The starting design was a helical minibinder of 69 residues that laid its third helix across the strands of a dirigent protein from wheat (Triticum), with its second and fourth helices reaching the flanking loops. All structures and binding effects here are computed estimates that await experimental confirmation.

Target: MANFQITPRAAFVESNELNFRSLYLFHTPLGSNQNQSGIIDSNVTTGLGAAVVNNWPICDGPSPGATVVARAQGLHIYAGNWQNTFSITFEVERFKGSTLQVMGISVEEGEWAIVGGTGQFAMATGVIYKKFHEQRSEGNIIELTIHGFCPMVHR

Starting binder: EEEVLERLLRAVRRGDLRAFQRLAIEHGVSAAFQYTVDEMLADGAPPEYAEEQLRRLREAYGDRFFPSS

This is the structural model for those sequences.
Amino acid sequence: MANFQITPRAAFVESNELNFRSLYLFHTPLGSNQNQSGIIDSNVTTGLGAAVVNNWPICDGPSPGATVVARAQGLHIYAGNWQNTFSITFEVERFKGSTLQVMGISVEEGEWAIVGGTGQFAMATGVIYKKFHEQRSEGNIIELTIHGFCPMVHR
Amino acid sequence: EEEVLERLLRAVRRGDLRAFQRLAIEHGVSAAFQYTVDEMLADGAPPEYAEEQLRRLREAYGDRFFPSS
């Protein structure tokens, strides 16, 4: 027999505040190191359903020798605006395997929302600020600032 | 195609994301290029850089830039 128990809780939950700064995301739509790719072209006049897949490295600096600390992996679908949905999977040892779950809409000066997380970031919420950093021949780099909160996780 | 490309480039150069989206959809620009330009403008890239990226994409993909669907 299923059990659907709902228990009221106090509004405040002790939490960690996430402040991750000076992160650099590399968009490479061109060339042998391409990390975003069109997978569906829309066949309707409204453009609905066009889709792109991504696997963007997020590095601790903008230089070629910078360390990959996480990857943003997911899908972008045209739904009247480009809707962004992806996971940030951390690779740096301190957070290895923990994720932030991200959603956004591509609008001018838009942000990405943190709508969840796993591992050390379980139940995370927050925002990711994007800032153009540099154009390169095969793509571009944006700087990310991640500001969020998650309940303290006791393991 | 040449006139369409120039209209696309003008929309990008002035940072007009909506005009770019509308033109790109109307003329069947591939999703990869639609999204790439869109993300650059949404991320605050100087419009001239997004314009340059659009030129590079068109040069790299040739006829596949307009897949004719």

On helix 3, binder Tyr35 sat among the target's Val52, Trp56, His76 and Trp82, while binder Asp43 paired with target Lys130. The following loop and helix 4 covered target Phe132 and Leu30.

## Mutant 1: A31M

Binder Ala31, in helix 3, made a backbone hydrogen bond to target Asp41. In silico, A31M lowered affinity. Methionine reached target Ala50, Tyr78 and Trp82, but that hydrophobic contact apparently did not repay losing the bond.

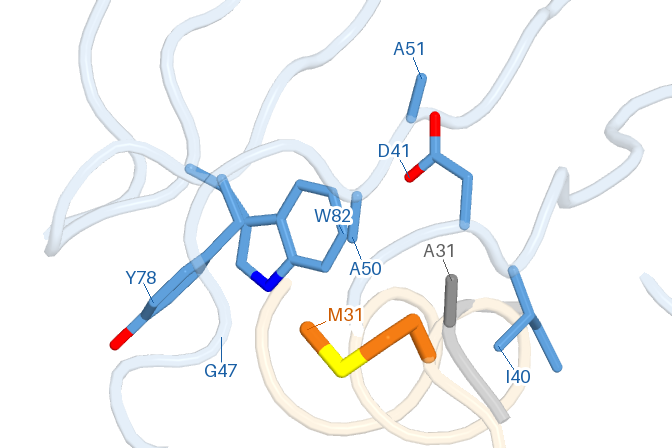
A31M near target Asp41, Ala50, Tyr78 and Trp82, with the old side chain gray, the new orange and target residues blue. These views use one predicted model apiece and draw its polar contacts as dashes; the text counts only contacts that most of the models share.

## Mutant 2: D43P, Q53N, R56K, P67T

Binder Asp43 held target Lys130 by a salt bridge and Phe132 backbone to backbone. In helix 4, Gln53 bonded to target Gln135 and Arg56 to the target's Arg136 and Ser137 backbone; the tail's Pro67 grazed target Asp41. This variant was predicted to bind far more weakly than the incumbent. Those bonds vanished, though Thr67 rested against target Asp41. Proline, lacking both charge and an amide hydrogen, was a plausible but unisolated culprit.

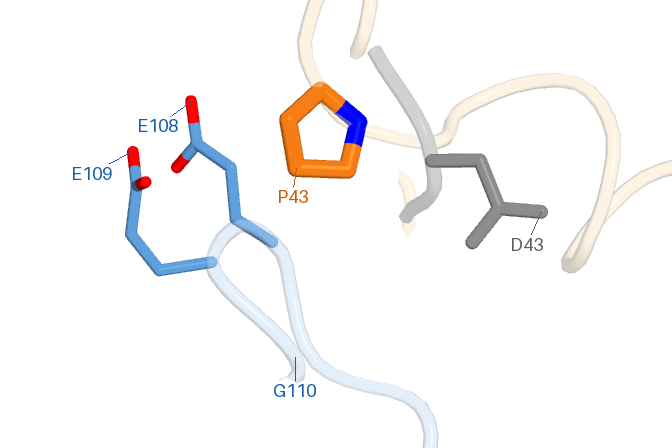
D43P near target Glu108 and Glu109, with the old binder laid onto the new pose.

## Mutant 3: L17V, A31P, E39A, R56Y

Besides Ala31 and Arg56, these edits replaced helix 2's Leu17, which brushed target Ser106 and Glu108, and helix 3's Glu39, which bonded to target His27 and Gln36. The prediction classed the set as affinity-reducing. Pro31 and Tyr56 kept contact without hydrogen bonds, while Val17 and Ala39 disengaged. The lost polar contacts probably mattered collectively.

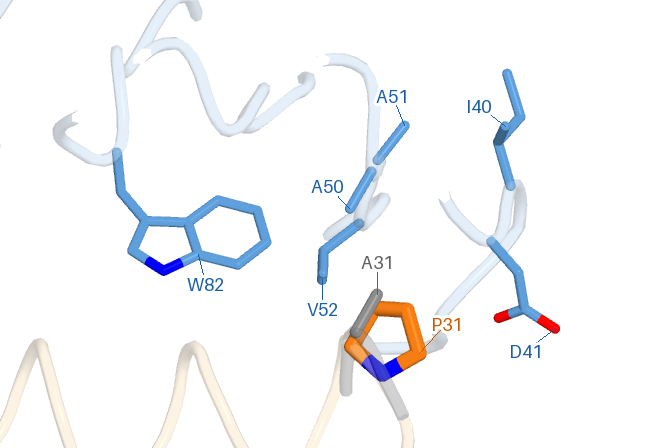
A31P beside target Asp41 and Ala50.

## Mutant 4: Y35L

Binder Tyr35 hydrogen-bonded to target His76 within the central aromatic patch. In silico, Y35L left affinity about unchanged. Leucine still met target Val52, His76 and Trp82, suggesting that hydrophobic coverage mattered more than the bond.

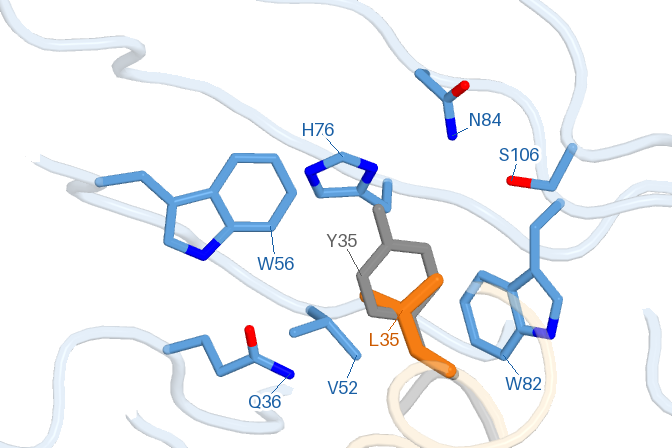
Y35L among target Val52, Trp56, His76 and Trp82.

## Mutant 5: A45I

Binder Ala45, in the loop after helix 3, lay against target Phe132. The A45I variant was expected to bind far more weakly than the incumbent. No reliable placement emerged, so crowding by the branched side chain was only a guess.

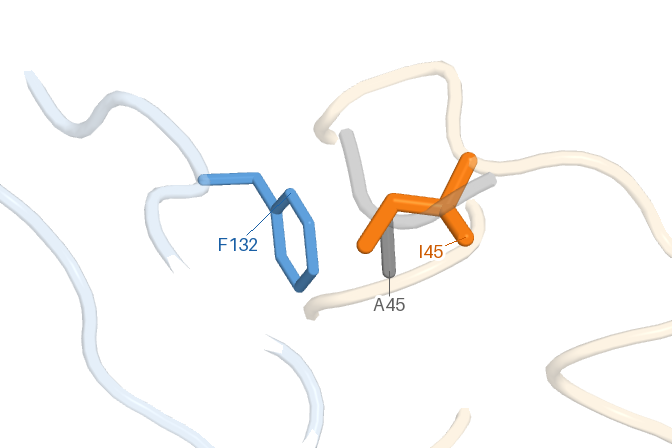
A45I beside target Phe132.

## Mutant 6: D43N, A45G, L57I, S69D

Binder Asp43 and Ala45 engaged target Lys130 and Phe132, helix 4's Leu57 touched target Leu30, and the binder's terminal Ser69 was free. The computed verdict was strongly affinity-reducing. Ile57 kept its contact and Asp69 stayed free, but Asn43 reduced the salt bridge to a hydrogen bond and Gly45 nearly lost target Phe132. Either loss could have contributed.

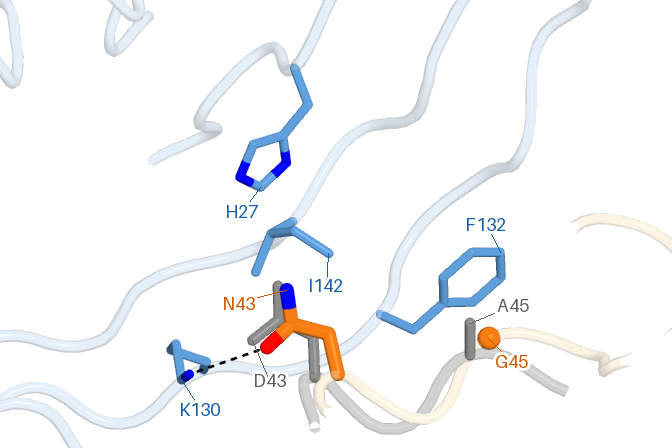
D43N and A45G near target Lys130, Phe132 and Ile142.

## Mutant 7: R56Q

Binder Arg56 bonded to the backbone of target Arg136 and Ser137. Modelling indicated that R56Q would hardly alter affinity. Glutamine kept the Ser137 bond, so the positive charge seemed dispensable.

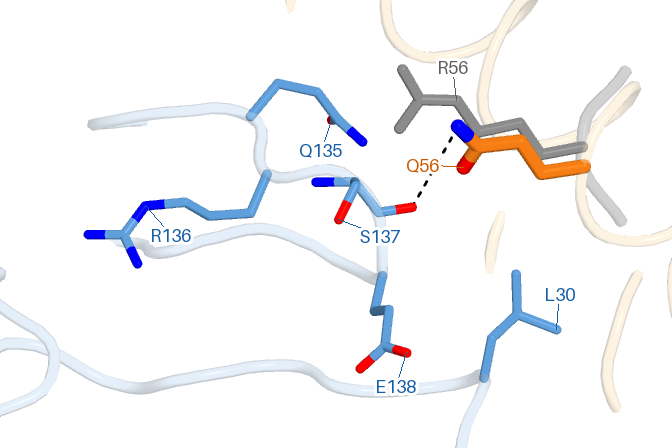
R56Q beside target Arg136 and Ser137.

## Mutant 8: Y49F

Binder Tyr49, in helix 4, leaned on target Phe132 and Gln135. The Y49F variant was predicted to bind much more weakly than the incumbent. The complex could not be modelled with confidence, and the original contacts, which included no hydroxyl bond, did not explain why.

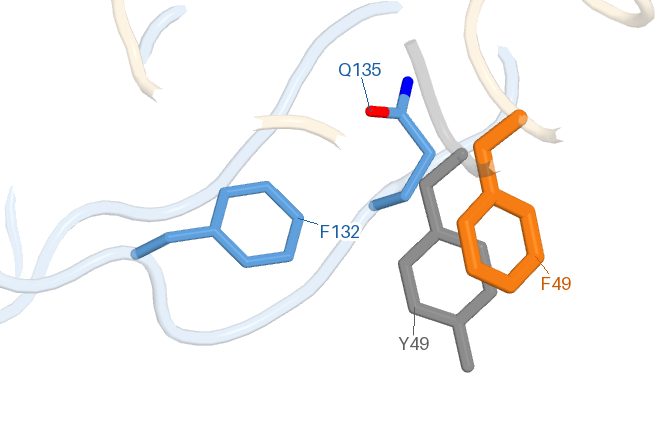
Y49F near target Phe132 and Gln135.

## Mutant 9: R56N

This edit shortened binder Arg56 where it met target Arg136 and Ser137. The prediction classed R56N as affinity-neutral. Asparagine also reached the Ser137 backbone, again suggesting that a neutral hydrogen-bond donor sufficed.

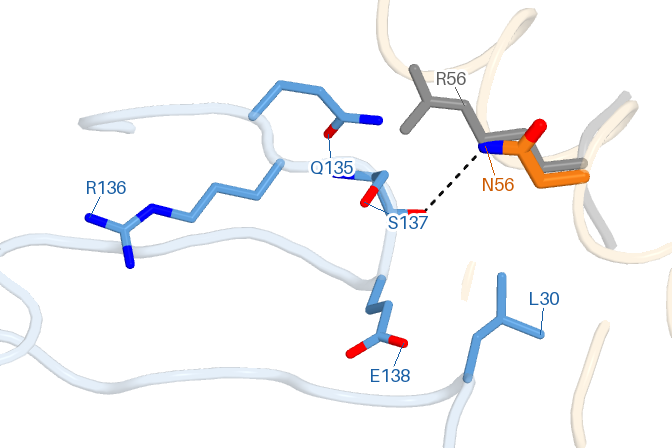
R56N beside target Arg136 and Ser137.

## Mutant 10: Q34H

Binder Gln34, in helix 3, only skimmed target Trp82. In silico, Q34H made little difference to affinity. Histidine bonded to Trp82 and contacted target Tyr78, gains perhaps offset by the cost of burying a polar ring.

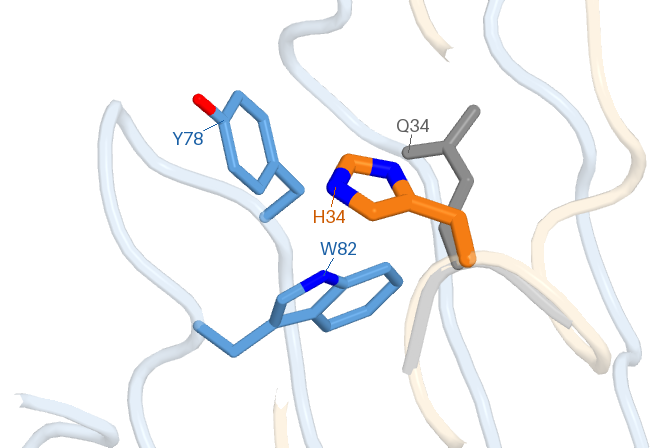
Q34H beside target Tyr78 and Trp82.

## Mutant 11: L17S, E39G, A42I, A45L

Binder Leu17 and helix 3's Ala42 lay by target Ser106, binder Glu39 bonded to target His27 and Gln36, and binder Ala45 touched target Phe132. This variant was expected to bind far more weakly than the incumbent. Ser17 and Gly39 made no lasting contact. Ile42 and Leu45 touched the target, but binder Asp43 lost its backbone bond, suggesting that bulkier neighbours had displaced it. Glycine may also have loosened the helix.

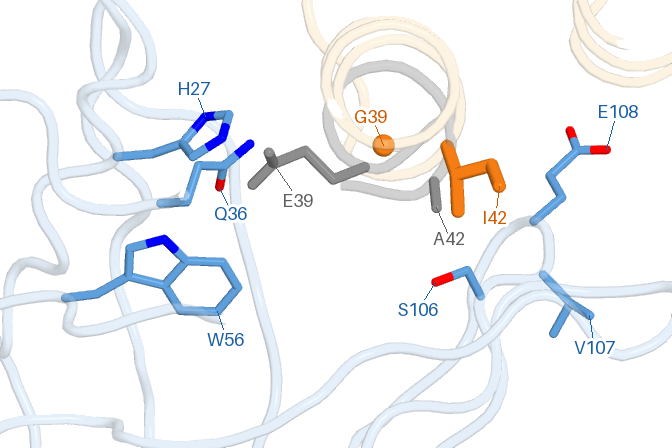
A42I and E39G near target His27, Gln36, Ser106 and Val107.

## Mutant 12: A32S, Y35Q, E39P, P46R

In helix 3, Ala32 grazed target Gly38 and Val52, Tyr35 filled the aromatic patch, and Glu39 engaged target His27; the binder's loop residue Pro46 met target Phe132. The computed classification was strongly affinity-reducing. No trustworthy pose remained, though a mid-helix proline and lost hydrophobic coverage were both plausible causes.

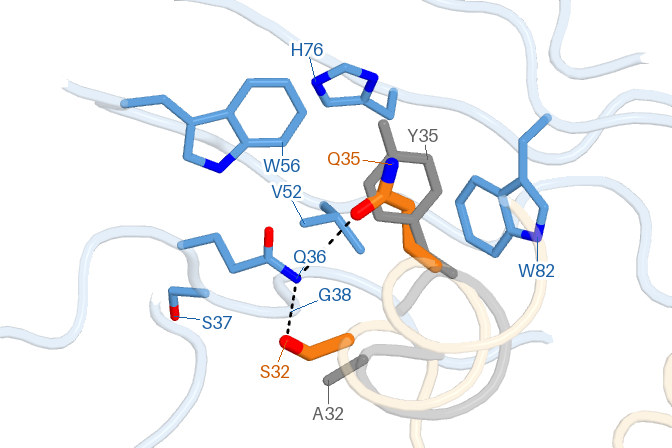
Y35Q and A32S near target Gly38, Val52, His76 and Trp82.

## Mutant 13: D38E

Binder Asp38, in helix 3, rested on target Trp82 and bonded to target Ser106. In silico, D38E raised affinity, and this mutant became the incumbent. Glutamate bonded to Trp82 instead, its extra methylene probably bringing the carboxylate within reach of the indole NH. Binder Gln21 also gained contact with target Tyr78, although some hydrogen bonds elsewhere lapsed.

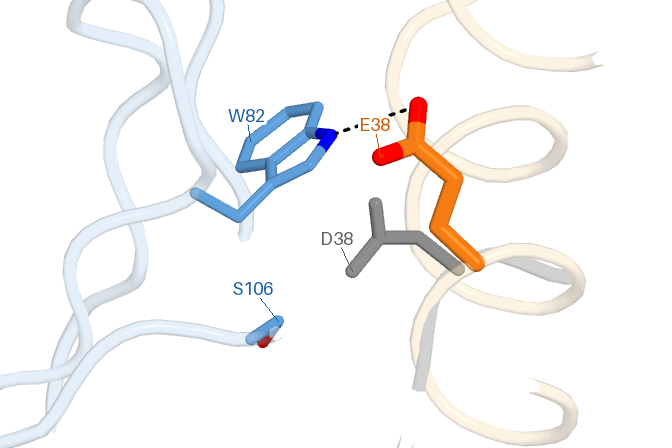
D38E beside target Trp82 and Ser106.

## Mutant 14: S68H

Ser68, in the binder's tail, had no stable target partner. The S68H variant was predicted to bind more weakly than the D38E incumbent. Histidine found no partner either, leaving the decline unexplained.

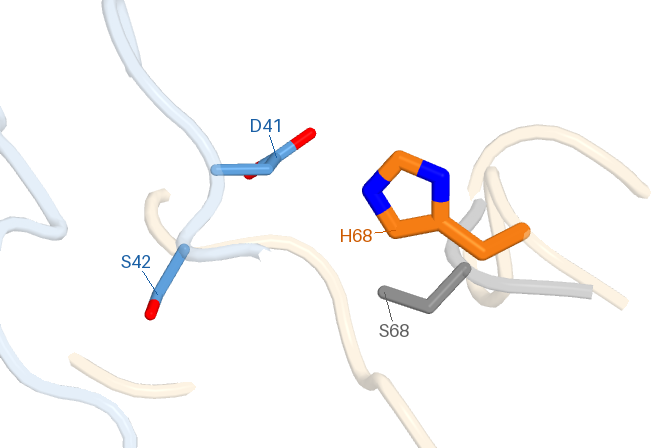
S68H with target Asp41 and Ser42.

## Mutant 15: Y35F

This edit removed the hydroxyl from binder Tyr35, which still bonded to target His76. The prediction classed Y35F as affinity-neutral. Phenylalanine covered target Val52, Trp56, His76 and Trp82 without that bond, supporting the inference from leucine that packing mattered most.

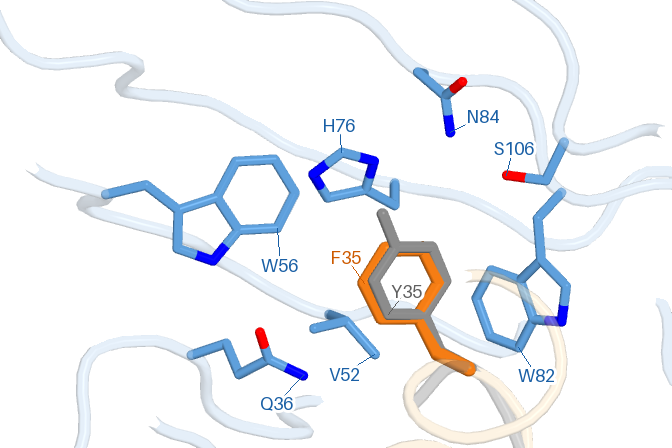
Y35F among target Val52, Trp56, His76 and Trp82.

## Mutant 16: Q34L

In the incumbent, binder Gln34 lay against target Trp82. In silico, Q34L lowered affinity. Leucine kept that contact, but binder Gln21 left target Tyr78. Since histidine had been tolerated earlier, this position may have preferred a polar side chain.

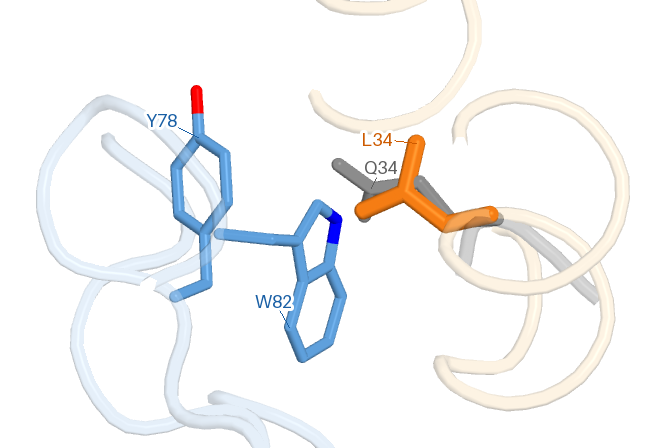
Q34L beside target Tyr78 and Trp82.

## Mutant 17: L17R, Q21E, A32Q, S68H

In helix 2, Leu17 brushed target Glu108 and Gln21 touched target Tyr78. Binder Ala32 skimmed target Gly38, and binder Ser68 was free. This variant was predicted to bind more strongly than the incumbent, and replaced it. Arg17 formed a salt bridge with target Glu108, Glu21 bonded to target Tyr78, and Gln32 bonded to the backbone of target Pro29, Gln36 and Gly38. These polar contacts probably supplied the gain, though none was tested separately. His68, still without a partner and unfavorable alone, was likely a passenger.

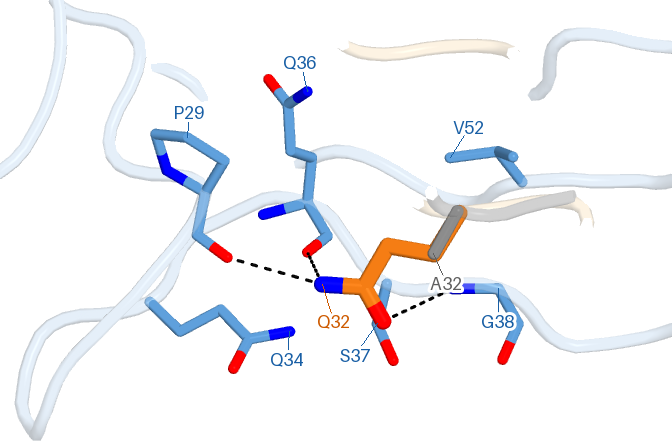
A32Q near target Pro29, Gln36, Ser37 and Gly38.

## What the predictions favored

The best design carried L17R, Q21E, A32Q, D38E and S68H. Its interface was confidently modelled, and it was predicted to bind better than the start.

Final binder: EEEVLERLLRAVRRGDRRAFERLAIEHGVSAQFQYTVEEMLADGAPPEYAEEQLRRLREAYGDRFFPHS

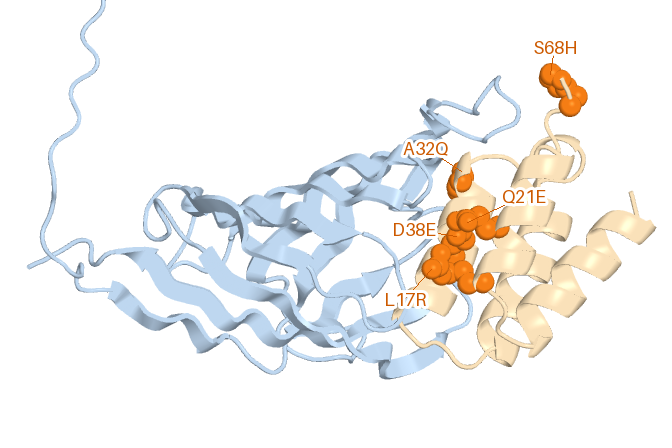
The final complex, with the target pale blue, the binder pale orange and side chains that differ from the start as orange spheres.

At the centre, the predictions favored a sizeable hydrophobic residue at binder position 35, glutamate at 38 for target Trp82, and a polar residue at 34. Around these, binder Arg17, Glu21 and Gln32 were favored as a group, matching the target's Glu108, Tyr78 and exposed backbone. Binder position 56 accepted neutral hydrogen-bond donors.

The binder region facing target Lys130 and Phe132 appeared least forgiving, arguing for keeping Asp43, a small Ala45 and Tyr49 with its hydroxyl. The predictions also favored retaining binder Ala31 and, less certainly, Glu39, which changed only alongside other edits. They argued against added bulk at 31 or 45 and, from combined edits, against proline or glycine within helix 3.